Side-chain replacements in a nanobody against a DUF1659 domain-containing protein from Shouchella shacheensis

Target: MTSKLPISTRLGLVMQAGFDEQDNPIVRRSSYAVQSDADLEQLLAVADVFRSLCSLPVTDVTLSENSYLMA

Starting nanobody, numbered sequentially: QVQLQESGGGSVQAGGSLTLSCAASGYISSNIAIGWFRQAPGKENEGVAAITFGKPLITYADSVKGRFTISRDNAKDTVYLRMNSLKPEDTAIYYCASVARNPRSGNRPSYWGQGTQVTVSS

All structures and binding effects described here are computed predictions, not measurements.

Mutant 1. K55Y leaves predicted binding essentially unchanged. In CDR2, Tyr55 makes the same backbone hydrogen bond to target Gln42 as Lys55, which may explain why the side chain can be exchanged. The backbone bond from nanobody Ile58 to target Gln35 is lost at no evident cost. The starting sequence remains the working design.

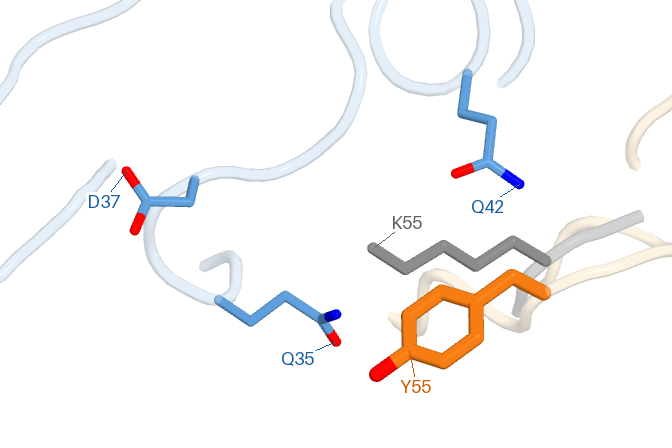
K55Y near target Gln35, Asp37 and Gln42, with the old side chain in gray, the new one in orange and target residues in blue. Only one of the repeated predictions is pictured each time, with dashes for its possible hydrogen bonds; the discussion ignores those that don't recur across predictions.

Mutant 2. A33P+G54K is predicted to bind about as well as the working design. In CDR1, Ala33 rests against Ala45 and Val46 of the target helix, whereas the similarly compact Pro33 meets Ala45 and Val49. Neither glycine nor lysine at CDR2 position 54 holds a lasting contact. Framework Tyr60 gains a main-chain hydrogen bond with target Ala33, without a net benefit, and the pair is not kept.

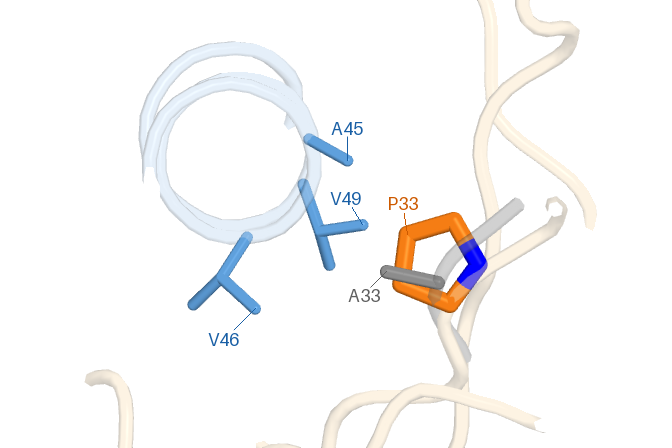
A33P beside target Ala45, Val46 and Val49.

Mutant 3. With N31D+S110F, the modelled interface neither improves nor deteriorates. CDR1 residue 31 only grazes target Ala45, whether it is Asn or Asp. In CDR3, Ser110 hardly reaches target Ser52, while Phe110 lies against both Ser52 and Asp48. These polar partners probably offer an aromatic ring little reward. Neither replacement is retained.

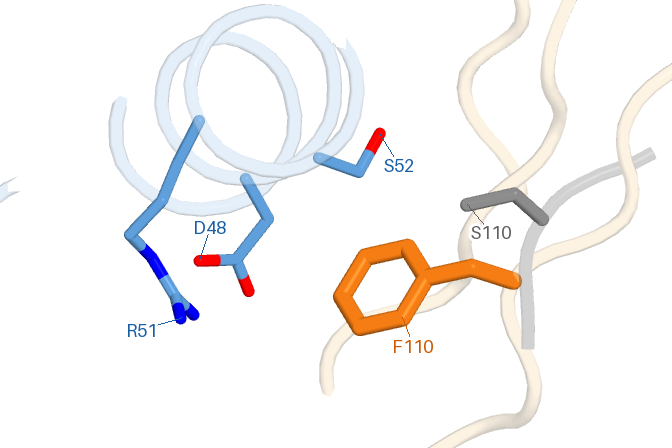
S110F with target Asp48, Arg51 and Ser52.

Mutant 4. G35S+T52A+L57W+S98I makes predicted binding much weaker and is discarded. The mutant cannot be placed reliably on the target, so only the former contacts can be read. In CDR2, Thr52 hydrogen-bonds to target Gln42, which an alanine side chain cannot do, and Leu57 fits among target Gln35, Ala38, Gln42 and Leu43, where tryptophan may be too large. Nanobody Gly35 and Ser98 lie just within reach of target Val49, and enlarging them could add crowding. The four effects cannot be separated.

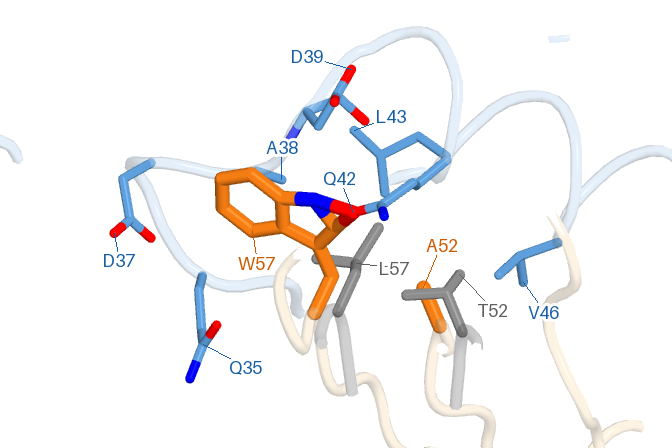
L57W and T52A with target residues including Gln35, Ala38, Gln42, Leu43 and Val46.

Mutant 5. N31S+R108K has no appreciable effect on predicted binding. Like Arg108, CDR3 Lys108 lies against target Asp48 and forms a salt bridge with it, suggesting that either positive side chain serves. Nanobody residue 31 gives up its faint contact with target Ala45, which neighbouring Ile32 now touches, and the bond from Tyr60 to target Ala33 appears again. The working design is unchanged.

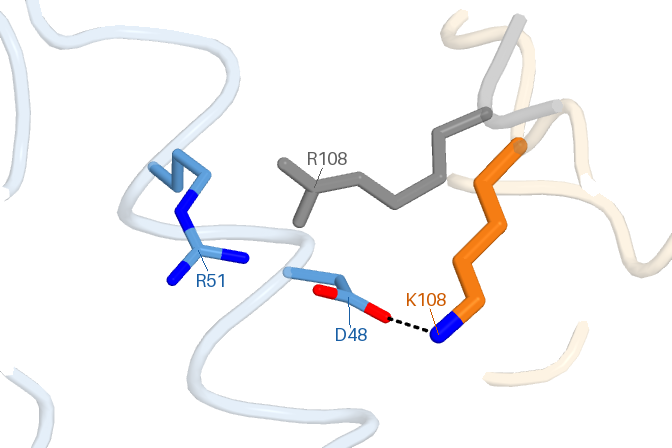
R108K near target Asp48 and Arg51.

Mutant 6. L57W+S98G is predicted to bind worse and is set aside. No dependable binding mode emerges. Residue 98 shrinks here, whereas it grew in mutant 4, so suspicion falls on the shared Trp57, whose indole may not fit the space leucine occupies by target Ala38 and Leu43. Both mutants also remove Ser98, however, so this remains an inference.

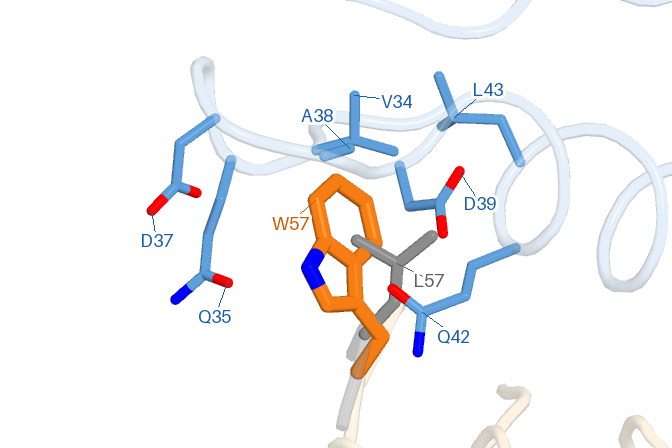
L57W with target residues including Gln35, Ala38, Gln42 and Leu43.

Mutant 7. Predicted binding is weaker for A33V+G54Y+T59Y+S110Q, which is also dropped. Its position on the target is uncertain. All four side chains grow, two at established contacts: nanobody Ala33 against target Ala45 and Val46, and CDR2 Thr59 against target Val34 and Val46. Crowding there is plausible, particularly since positions 54 and 110 have already tolerated large residues, but no single cause is isolated.

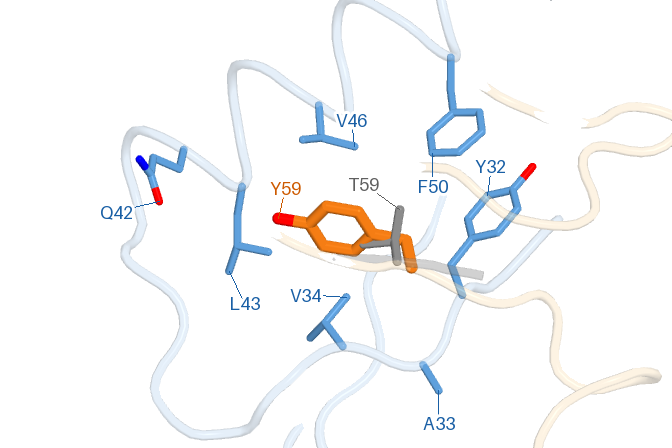
T59Y with target residues including Val34, Leu43, Val46 and Phe50.

Mutant 8. The modelled interface improves with A33G+P56A. Gly33 gives up the alanine's contacts with target Ala45 and Val46, and CDR3 Val99 leaves target Asp48. In CDR2, Pro56 only brushes target Gln35 and Gln42, but Ala56 makes a backbone hydrogen bond to Gln35. Nanobody Tyr60 pairs with the backbone of target Ala33, and Asp62 gains hydrogen bonds to target Ser31, including one between main chains. Removing a methyl group and a rigid ring may let CDR2 and the adjoining framework settle along the target strand, although the Tyr60 bond alone did not suffice in mutants 2 and 5. Both replacements enter the working design.

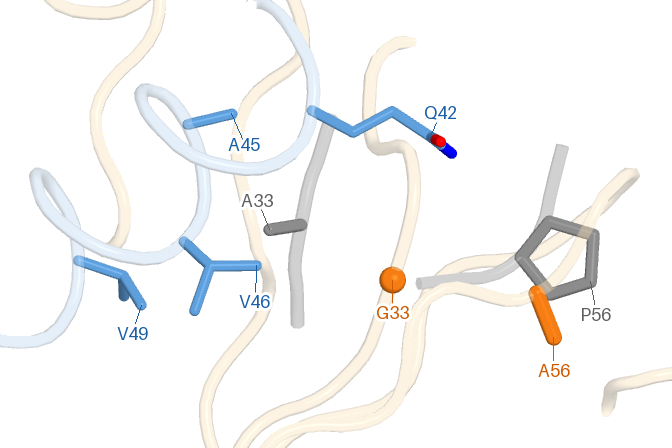
A33G and P56A with target Gln42, Ala45, Val46 and Val49.

Mutant 9. T59F weakens predicted binding. Phe59 keeps the threonine's contacts with target Val34 and Val46 and extends to Leu11 and Leu43, while nanobody Ser110 gains a hydrogen bond to target Ser52. These added contacts do not explain the loss. One possibility is that the ring wedges into a hydrophobic site better suited to a small residue. Thr59 stays.

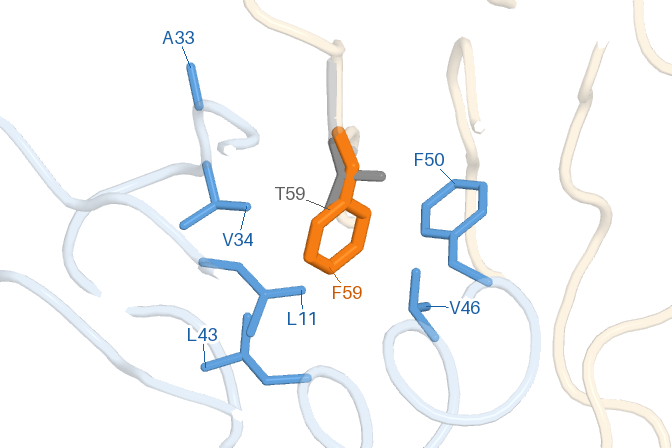
T59F among target residues including Leu11, Val34, Leu43 and Val46.

Mutant 10. L57V+I58M+T59A+S110T is predicted to bind better. Val57 retains target Ala38 and Gln42 and exchanges Leu43 for Val46, while Ala59 touches target Phe50 instead of Val34 and Val46. Met58 preserves the backbone bond to target Gln35, and Thr110 makes a steady contact with target Ser52 that serine lacked. Nanobody Ile32 and Thr52 now meet target Ala45, and Ala50 shifts from target Val46 to Val49. Hydrogen bonds from nanobody Asn45 to target Leu53 and from Lys55 to target Gln42 are lost. The smaller residues at 57 and 59 may allow closer seating on the helix, though individual contributions are unresolved. All four are carried forward.

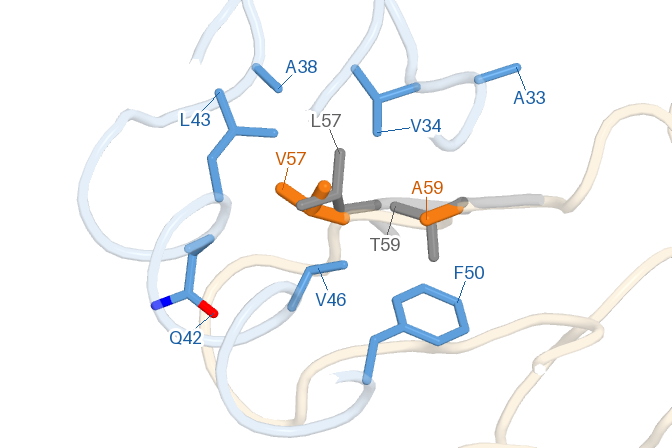
L57V and T59A with target residues including Ala38, Gln42, Val46 and Phe50.

Mutant 11. Under G33L+K55R+V99L+T110D, the modelled interface deteriorates. Leu33 presses on target Ala45 and Val49, where glycine only skimmed Val49. Leu99 adds target Asp48 to its Val49 contact, and Arg55 restores the backbone bond to target Gln42. However, Asp110 largely withdraws from target Ser52, and the helix contacts just gained by nanobody Ile32, Ala50 and Thr52 disappear. The larger leucines may prop the nanobody away from the helix, and Asp110 may be disfavored near target Asp48. None is adopted.

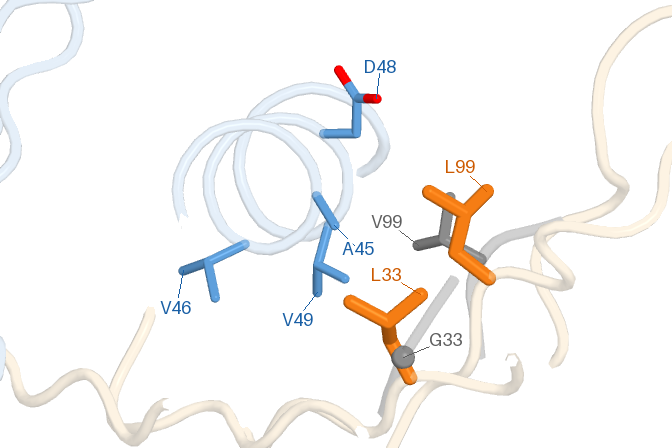
V99L and G33L with target Ala45, Val46, Asp48 and Val49.

Mutant 12. I32N+G35D+V57T+A59R is predicted to bind far worse and is abandoned. No trustworthy complex is obtained. In the working design, Ile32 contacts target Ala45 and Asp48, Gly35 lies near Val49, Val57 meets Ala38, Gln42 and Val46, and Ala59 faces Phe50. Each replacement brings a polar or charged group to this largely nonpolar surface. Burying the charges of Asp35 and Arg59 would probably be especially costly.

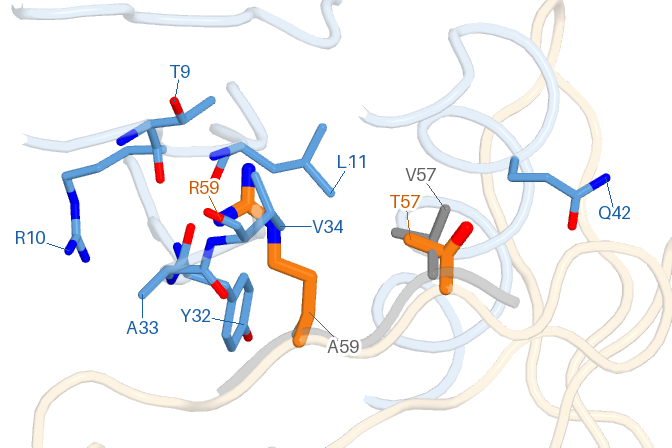
A59R and V57T, laid onto the earlier design's pose, with target residues including Arg10, Leu11, Tyr32, Val34 and Gln42.

Mutant 13. Predicted binding holds level with G54E+A56M. Glu54 hydrogen-bonds to target Gln42, which glycine scarcely reached, and residue 56 remains marginal to target Gln35. Nanobody Lys55 gains a salt bridge with target Asp39 and a backbone bond to Gln42, and Arg108 no longer sits near the like-charged target Arg51. These apparently favorable changes yield no net gain, perhaps because exposed polar groups interact about as well with water. The pair is not taken up.

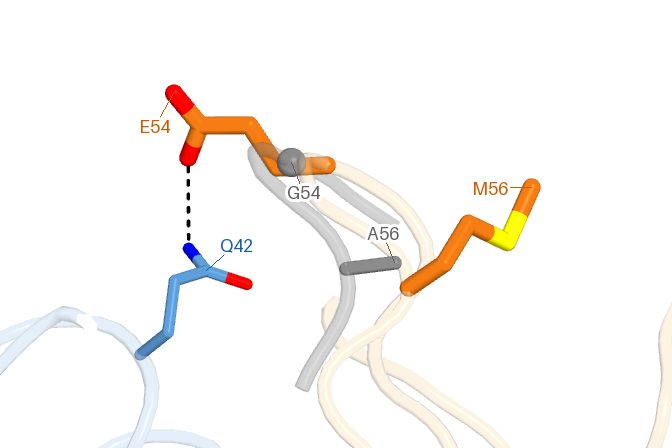
G54E and A56M with target Gln42.

Mutant 14. V57T+A59S gives weaker predicted binding. Thr57 keeps target Gln42 and Val46 but loses Ala38. Ser59 still touches target Phe50 and adds a hydrogen bond to the backbone of target Ala33. Both replacements introduce a hydroxyl with little change in size, so the new bond may fail to repay the cost of burying polar groups. Val57 and Ala59 remain.

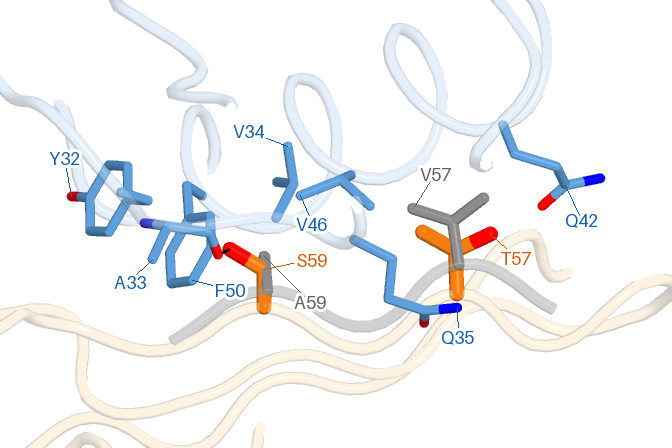
V57T and A59S with target residues including Ala33, Gln42, Val46 and Phe50.

Mutant 15. The reversion A59T is predicted to bind worse. Thr59 returns to target Val34 and Val46 and loses Phe50. This single replacement shows that alanine is favored over threonine in the present background, and suggests that it contributed to the gain in mutant 10. A preference for a small nonpolar side chain also fits the results with Phe, Tyr, Arg and Ser. Ala59 is kept.

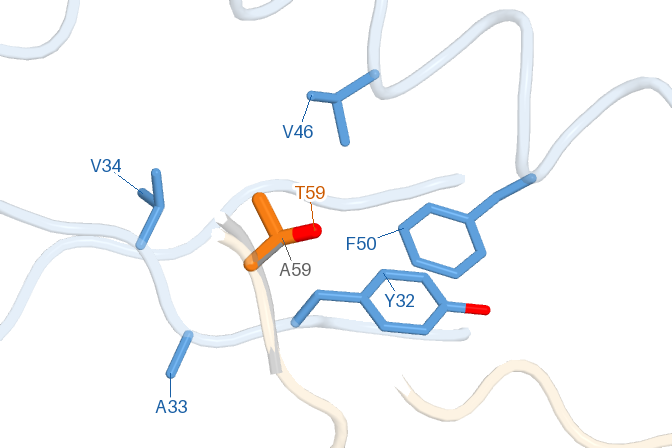
A59T with target residues including Val34, Val46 and Phe50.

Mutant 16. With T52S, predicted binding is stronger. Nanobody Ser52 keeps the hydrogen bond to target Gln42 and lies against that residue rather than Ala45 and Val46. Gly54 gains a backbone bond to target Gln42, and Val57 now also reaches target Leu43. Removing the methyl group while keeping the hydroxyl appears to draw CDR2 closer to the helix. The replacement is retained.

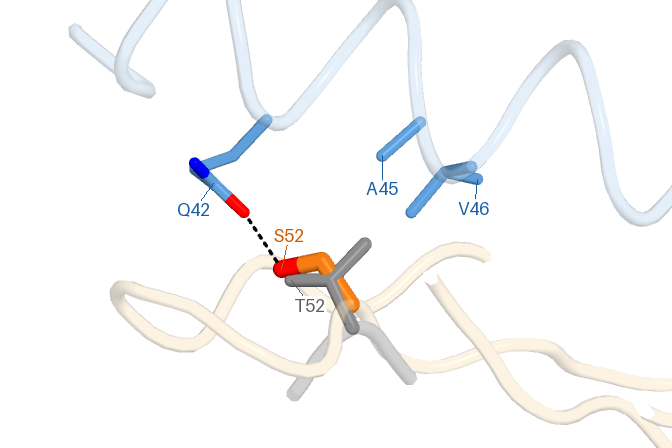
T52S beside target Gln42, Ala45 and Val46.

The best design overall is mutant 16, which carries A33G+T52S+P56A+L57V+I58M+T59A+S110T. It is predicted to bind far better than the starting nanobody, and its interface is modelled with confidence.

Final sequence: QVQLQESGGGSVQAGGSLTLSCAASGYISSNIGIGWFRQAPGKENEGVAAISFGKAVMAYADSVKGRFTISRDNAKDTVYLRMNSLKPEDTAIYYCASVARNPRSGNRPTYWGQGTQVTVSS

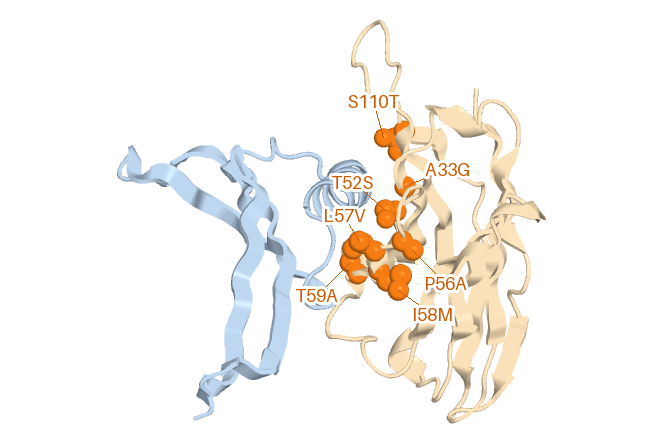
The final complex, with the target in pale blue, the nanobody in pale orange and side chains that differ from the start as orange spheres.

Against this target, the predictions favor a close fit of compact side chains to the helix running through Gln42 to Leu53. The clearest preferences, each supported by a single replacement, are a small hydroxyl at nanobody position 52, bonded to target Gln42, and a small nonpolar residue at 59, facing target Phe50. Val57 against target Ala38, Leu43 and Val46, Gly33 and Ala56 fit the same pattern, although each arrives with other changes. Nanobody Phe37, Ala50 and Val99 supply hydrophobic cover for target Val49, with Phe37 also reaching Phe50 and Leu53, while Ile32 covers target Ala45.

Around this core, the favored design bonds its backbone at 54, 58 and 60 to target Gln42, Gln35 and Ala33, respectively. It pairs a positive residue at 108, Arg or Lys, with target Asp48, and sets the unvaried Glu44 and Asp62 against target Arg28 and Arg10. Nanobody positions 31, 54 and 55 appear tolerant. The predictions disfavor bulky residues at 57 and 59, probably also at 33, and polar or charged groups buried against the hydrophobic face of the helix, even when a replacement adds contacts.